Q: The target is holo-[acyl-carrier-protein] synthase from Cyanobacteriota.

Target sequence: MIIDIQRQIYQSLSKSQAQNLGVVGQGIYLVEIDKFQMLRNILGESFEQRCFTEGERGHSFSGTRRLQFFAGRWAAKEAVVKAMERSRIPENSWLEIEIPKKATGEPSVLLTGEVKTIAQQLGIKRWLLSISHTSSYAVASAIALSS

Starting antibody Fv, heavy chain (HC) and light chain (LC): VH: QVQLQESGPGLVAPSQSLSITCTVSGFSDYNTLYNWVRQPPGKGLEWLGMISRIGIENYNSALKSRLSISKDNSKSQVFLKMNSLHTDDTARYYCARLYDLERAYWGQGTTVTVSS VL: DIVLTQSPASLSASVGETVTITCRASGNVDKSLAWYQQKQGKSPQLLVYYGSRLADGVPSRFSGSGSGTQYSLKINSLQPDDFGSYYCQHTVQVFTFGGGTKLEIK

The two are predicted to dock like this:
Amino acid sequence: MIIDIQRQIYQSLSKSQAQNLGVVGQGIYLVEIDKFQMLRNILGESFEQRCFTEGERGHSFSGTRRLQFFAGRWAAKEAVVKAMERSRIPENSWLEIEIPKKATGEPSVLLTGEVKTIAQQLGIKRWLLSISHTSSYAVASAIALSS
Amino acid sequence: QVQLQESGPGLVAPSQSLSITCTVSGFSDYNTLYNWVRQPPGKGLEWLGMISRIGIENYNSALKSRLSISKDNSKSQVFLKMNSLHTDDTARYYCARLYDLERAYWGQGTTVTVSS
Amino acid sequence: DIVLTQSPASLSASVGETVTITCRASGNVDKSLAWYQQKQGKSPQLLVYYGSRLADGVPSRFSGSGSGTQYSLKINSLQPDDFGSYYCQHTVQVFTFGGGTKLEIK
């Protein structure tokens, strides 16, 4: 199911556009919301501070909506890491991968620090990012583009 | 495919420090939690502490002043250090990876005896 | 830290019987509670997580229940392989174990 979503996104690009855009990598990640909640409870406030930027934590959501929001951002960061290949990414890099909301409402990818340097070395110029959730899961798909 | 193996000193004198290494293999992600648990002879399980893959540590509050947990990602190792040993610290020491979905993974444990 | 009290400390039962082991927490653990089985000379194995969810590969004759501060593990139709020690554990920031219940063949 998740692999099918990424395949459909890639197949929707024309052959000429795909060749011109240059896909550097792609990743998809699924988060079980119950496990994510357990990890938040286990790790406490330190988890949010270590994994989410001040901008990401500044939202006014509470309860279930806050949990779903952070589960989605977690899935997105994991998808970004997969698209760049995990072995290249430092273990303490969660704050260097921010998933801000554009003025138009959709999520985007902002890289800083060492992760930004690695993305530049890979030739990554922009990202396509999608996040969705149900009551039980959050899923994100990330495509890194050279143009 | 996840495997954990403890390696420790066997015998340690009182007042000295204990160091145990857990060598891990298999799939892991940023959500992975590595735990240390001990079991004195004939007694129950006692949780000592944990370290997450992102470096967040929590400890058993009664033992926190004597414990340190760390890791070396380049060697796939997790470490337990306990200072100021007493004979009551004699136990089998386990490393374990807990709450990986519907699963938990345990090493076979290593016995540490604290005796003069 | 939240203290877990298991009862009974030991229990004798025959193959085919149904048994229940209880775990009481000194504070609300809100279903952040797990059950483990440990056979003599072996590492513990997860049976139940999040109060009532069965771990991968655990037979359906095992069941966990409870909420708040009171939790139970029920084993229907005991098999010879079920004898050993059982531990509850809460997972609220620290991972405290209960004192254990030894289940022996009658």

A: All structures here, and all verdicts on whether binding rises, falls or holds, are computed rather than measured.

Q: Numbering each chain sequentially, what comes of swapping HC Y to L at position 30 and I to L at 56?

A: The pair is predicted to diminish binding. HC Y30 packs against target W74, R86 and W94 and hydrogen-bonds to R86. Leucine has no hydroxyl for that bond and settles among target F36, L39, F47 and W74. HC L56 keeps isoleucine's neighbours, while LC R53 loses its salt bridge to target E32. The starting design remains the parent sequence.

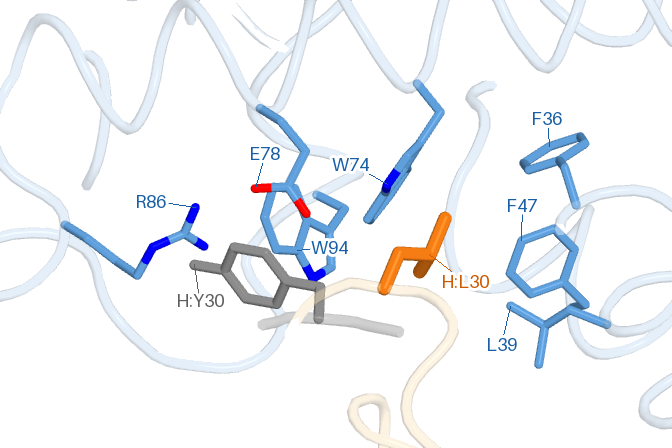
HC Y30L near target F36, L39, F47 and W74, with the old side chain gray, the new one orange and target residues blue. These views use one predicted model apiece and draw its polar contacts as dashes; the discussion ignores those that don't recur across predictions.

Q: What about HC N to D at 31 and L to Q at 33?

A: These swaps are predicted to diminish binding and are dropped. In the parent sequence, HC N31 rests on target L39 and W74, and HC L33 on L39 and I42. The variant has no reliable pose, but added charge and polarity plausibly suit this greasy surface poorly.

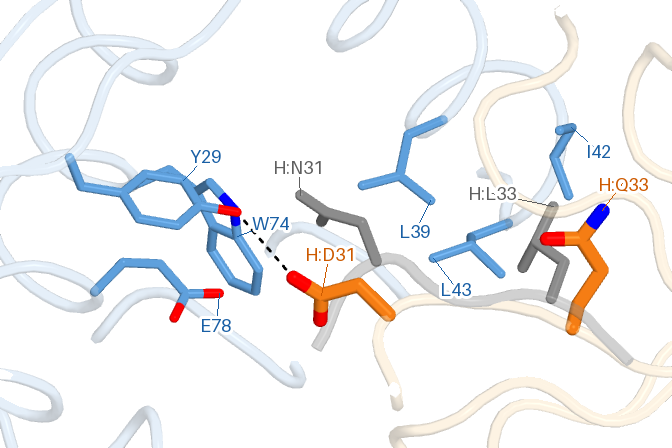
HC N31D and L33Q with target L39, I42, L43 and W74.

Q: And HC Y to D at 30, G to L at 55 and L to I at 101?

A: Binding is predicted to diminish, so the parent sequence stands. HC D30 only grazes target Y29 and R86, giving up the ring's packing, which may be the main cost. HC position 55 trades a faint contact with target R50 for one with N92. HC I101 extends from target K35 to D34 and M38.

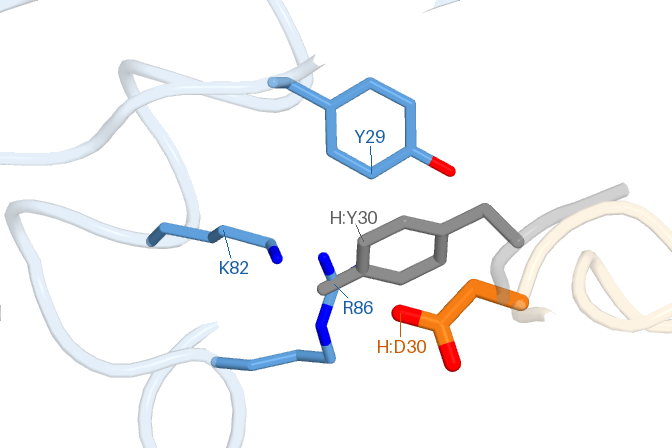
HC Y30D with target Y29, K82 and R86, the old binder overlaid on the new pose.

Q: How do HC R to E at 53 and N to R at 58 fare?

A: Together they are predicted to boost binding, and they enter the parent sequence. HC R53 sits near target R86, so glutamate probably relieves repulsion, though it finds no stable partner. At HC 58, a hydrogen bond shifts from the backbone of target I42 to that of L43. Either swap could be responsible.

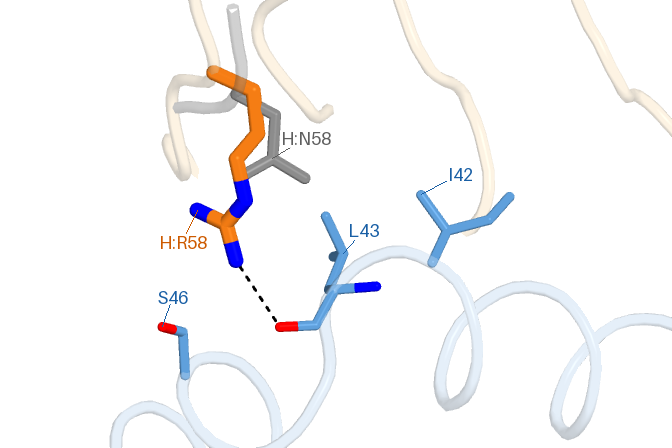
HC N58R beside target I42, L43 and S46.

Q: Suppose HC I goes to L at both 54 and 56, with LC Q to L at 93?

A: That is predicted to diminish binding sharply, and none is kept. HC I54 lies on target F47, HC I56 on L43, S46, F47 and R50, and LC Q93 just brushes target I42. The variant cannot be placed confidently. Isoleucine's branching near the backbone may matter to this loop's fit.

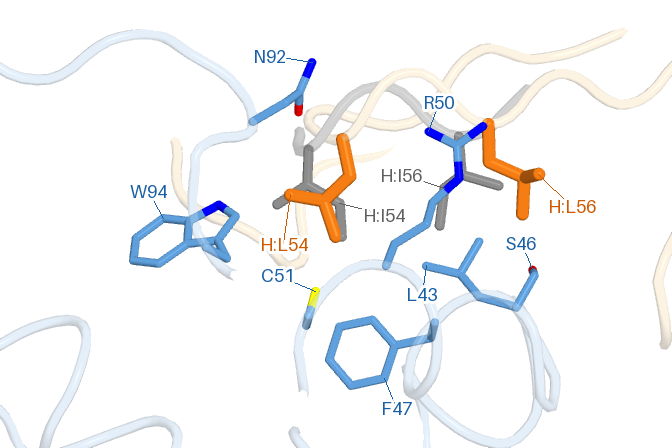
HC I54L and I56L with target L43, S46, F47 and R50.

Q: What follows from HC D to N at 100, with LC S to T at 32 and Y to R at 50?

A: This round is predicted to boost binding and becomes the parent sequence. None of these positions holds a steady contact just beforehand. Now HC N100 leans on target K35 and LC R50 on M38, while LC T32 stays unengaged. HC L101 also moves from target K35 to I42. Better coverage of this helix may explain the gain.

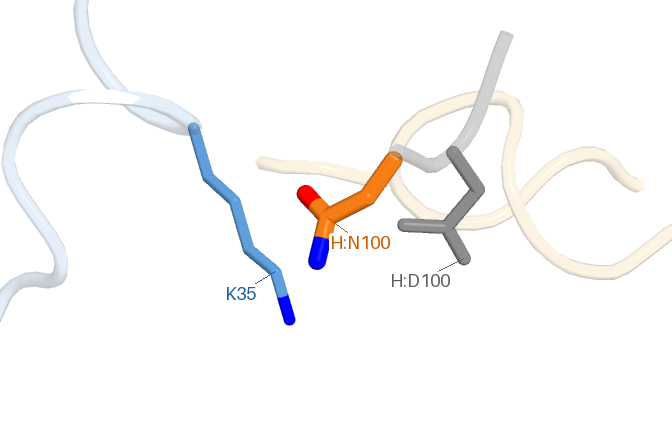
HC D100N beside target K35.

Q: What about HC Y to L at 30, L to R at 33 and I to L at 56?

A: The set is predicted to diminish binding greatly and is discarded. With no trustworthy pose, only the old contacts offer clues. HC Y30 by now nestles among target Y29, F36, L39 and W74, HC L33 touches I42, and HC I56 spans L43 to R50. Arginine at 33 would bring charge against a hydrocarbon side chain, possibly compounding the swaps from round one.

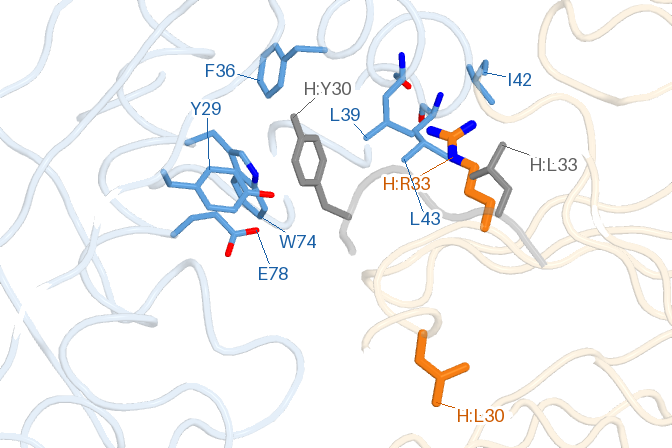
HC Y30L and L33R overlaid on the earlier pose, with target Y29, F36, L39, I42 and W74.

Q: And HC Y to M at 30 with R to K at 58?

A: Binding is predicted to stay about level, so the parent sequence is unchanged. HC M30 reaches target C51, W74, K77, E78 and W94, and its backbone hydrogen-bonds to E78. A long, flexible side chain can apparently substitute for the ring. HC K58 still lies against target L43 but loses arginine's hydrogen bond.

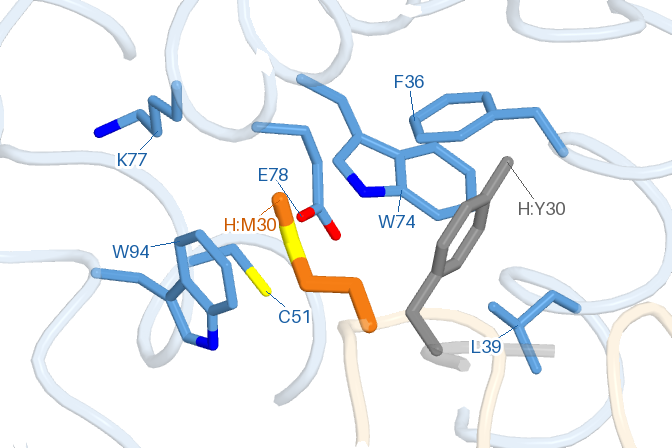
HC Y30M with target C51, W74, K77, E78 and W94.

Q: What happens with LC R to Y at 50 and R to K at 53?

A: They are predicted to leave binding much as it is, and are not adopted. Either residue at LC 50 covers target M38, and neither at LC 53 has a lasting contact. This suggests that round six's gain does not depend on arginine at 50.

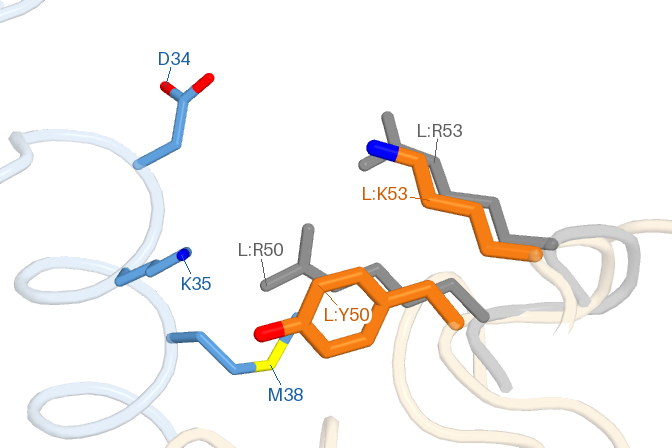
LC R50Y and R53K with target D34, K35 and M38.

Q: How about HC R to M at 58 and LC T to W at 91?

A: The pair is predicted to boost binding and joins the parent sequence. HC M58 gives up the hydrogen bond to target L43 but packs on both I42 and L43. LC T91 hardly reaches target I42, whereas tryptophan rests on M38. HC N31 and L101 also gain target L39, and HC L101 regains K35. Burying more nonpolar surface is the likely benefit.

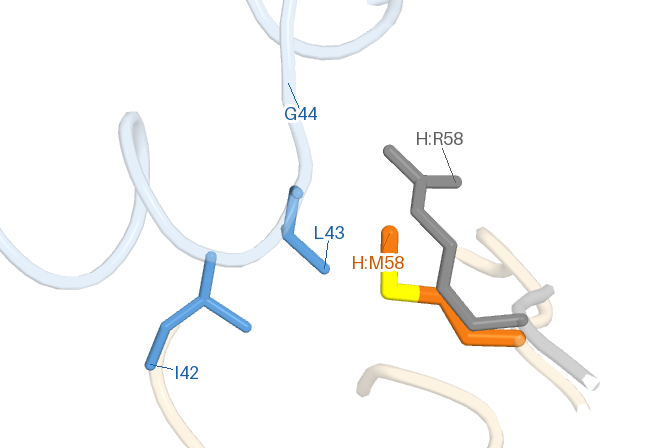
HC R58M with target I42, L43 and G44.

Q: What of HC S to T at 28 and M to R at 58, with LC W to F at 91?

A: These are predicted to diminish binding and are set aside. HC 28 has no steady contact either way. HC R58 hydrogen-bonds to the backbone of target I42 and L43 instead of packing there, and the smaller LC F91 leaves target M38. HC L33 and L101 lose contacts too, so the new bonds seemingly fail to repay the lost packing.

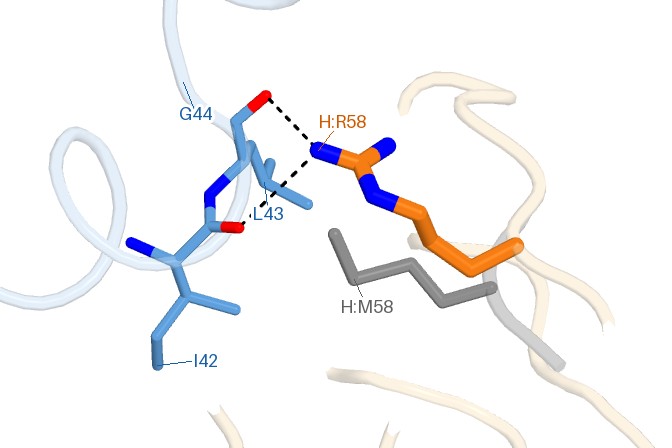
HC M58R with target I42, L43 and G44.

Q: And HC S to T at 28 with N to F at 31?

A: A large drop in binding is predicted, so the parent sequence stays. HC T28 remains unengaged. HC F31 adds target K35 and F36 to asparagine's contact with L39, but HC L101 loses K35 and L39, and LC R50 loses a salt bridge to target D34. The ring may crowd out its neighbours.

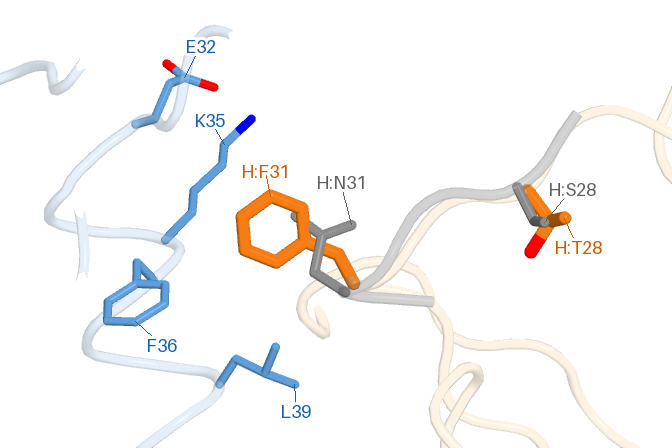
HC N31F and S28T with target E32, K35, F36 and L39.

Q: What do LC W to F at 91 and V to G at 92 do?

A: They are predicted to diminish binding and are not retained. LC F91 again loses target M38, and LC G92 only skims target I42, where valine has no steady contact. HC N31, L33 and L101 also shed contacts. Tryptophan's larger ring may help seat the whole interface.

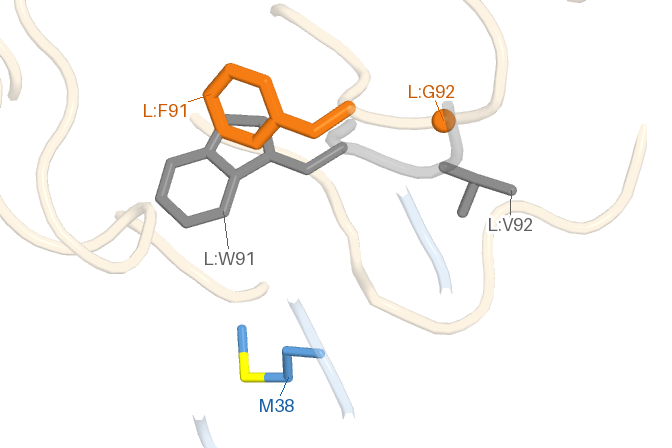
LC W91F and V92G with target M38.

Q: What about HC Y to V at 30 and L to F at 101?

A: The combination is predicted to diminish binding steeply and is dropped. HC V30 keeps target L39 and W74 and gains F47, but loses Y29 and F36. HC F101 keeps target M38 and L39 while losing K35 and I42. Valine may be too short and phenylalanine too bulky, though their effects cannot be separated.

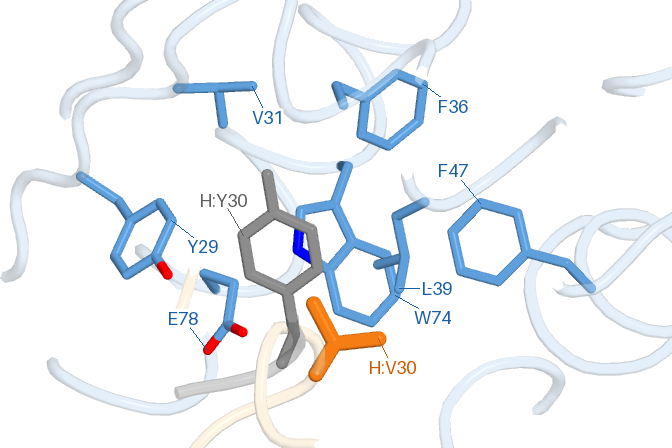
HC Y30V with target Y29, F36, L39, F47 and W74.

Q: Which design comes out best?

A: The one from round ten, predicted to bind far better than the start, with a confidently modelled interface. It carries HC R53E, N58M and D100N, and LC S32T, Y50R and T91W.

Its sequence: VH: QVQLQESGPGLVAPSQSLSITCTVSGFSDYNTLYNWVRQPPGKGLEWLGMISEIGIEMYNSALKSRLSISKDNSKSQVFLKMNSLHTDDTARYYCARLYNLERAYWGQGTTVTVSS VL: DIVLTQSPASLSASVGETVTITCRASGNVDKTLAWYQQKQGKSPQLLVYRGSRLADGVPSRFSGSGSGTQYSLKINSLQPDDFGSYYCQHWVQVFTFGGGTKLEIK

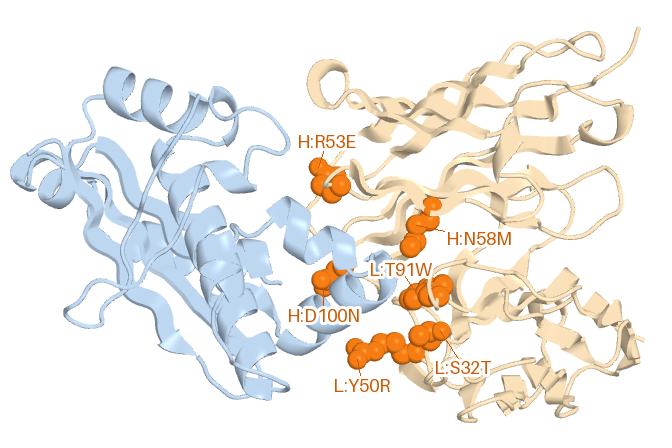
The whole final complex, with the target pale blue, the binder pale orange and side chains that differ from the start as orange spheres.

Q: What does this target want from a binder?

A: The predictions favor close nonpolar packing along target M38, L39, I42, L43 and F47. That means tyrosine or methionine at HC 30 reaching target W74, leucine at HC 33 and 101, isoleucine at HC 54 and 56, methionine at HC 58, and LC W91 and F95 on target M38 and I42. At the rim, HC E102 pairs with target K35 and LC R50 with D34, although tyrosine seems tolerated at LC 50.

They disfavor shorter side chains at HC 30, charge or bulk at HC 31, polar residues at HC 33, a smaller ring at LC 91, and positive charge near target R86. Since the swaps come in groups, each single-position preference remains an inference.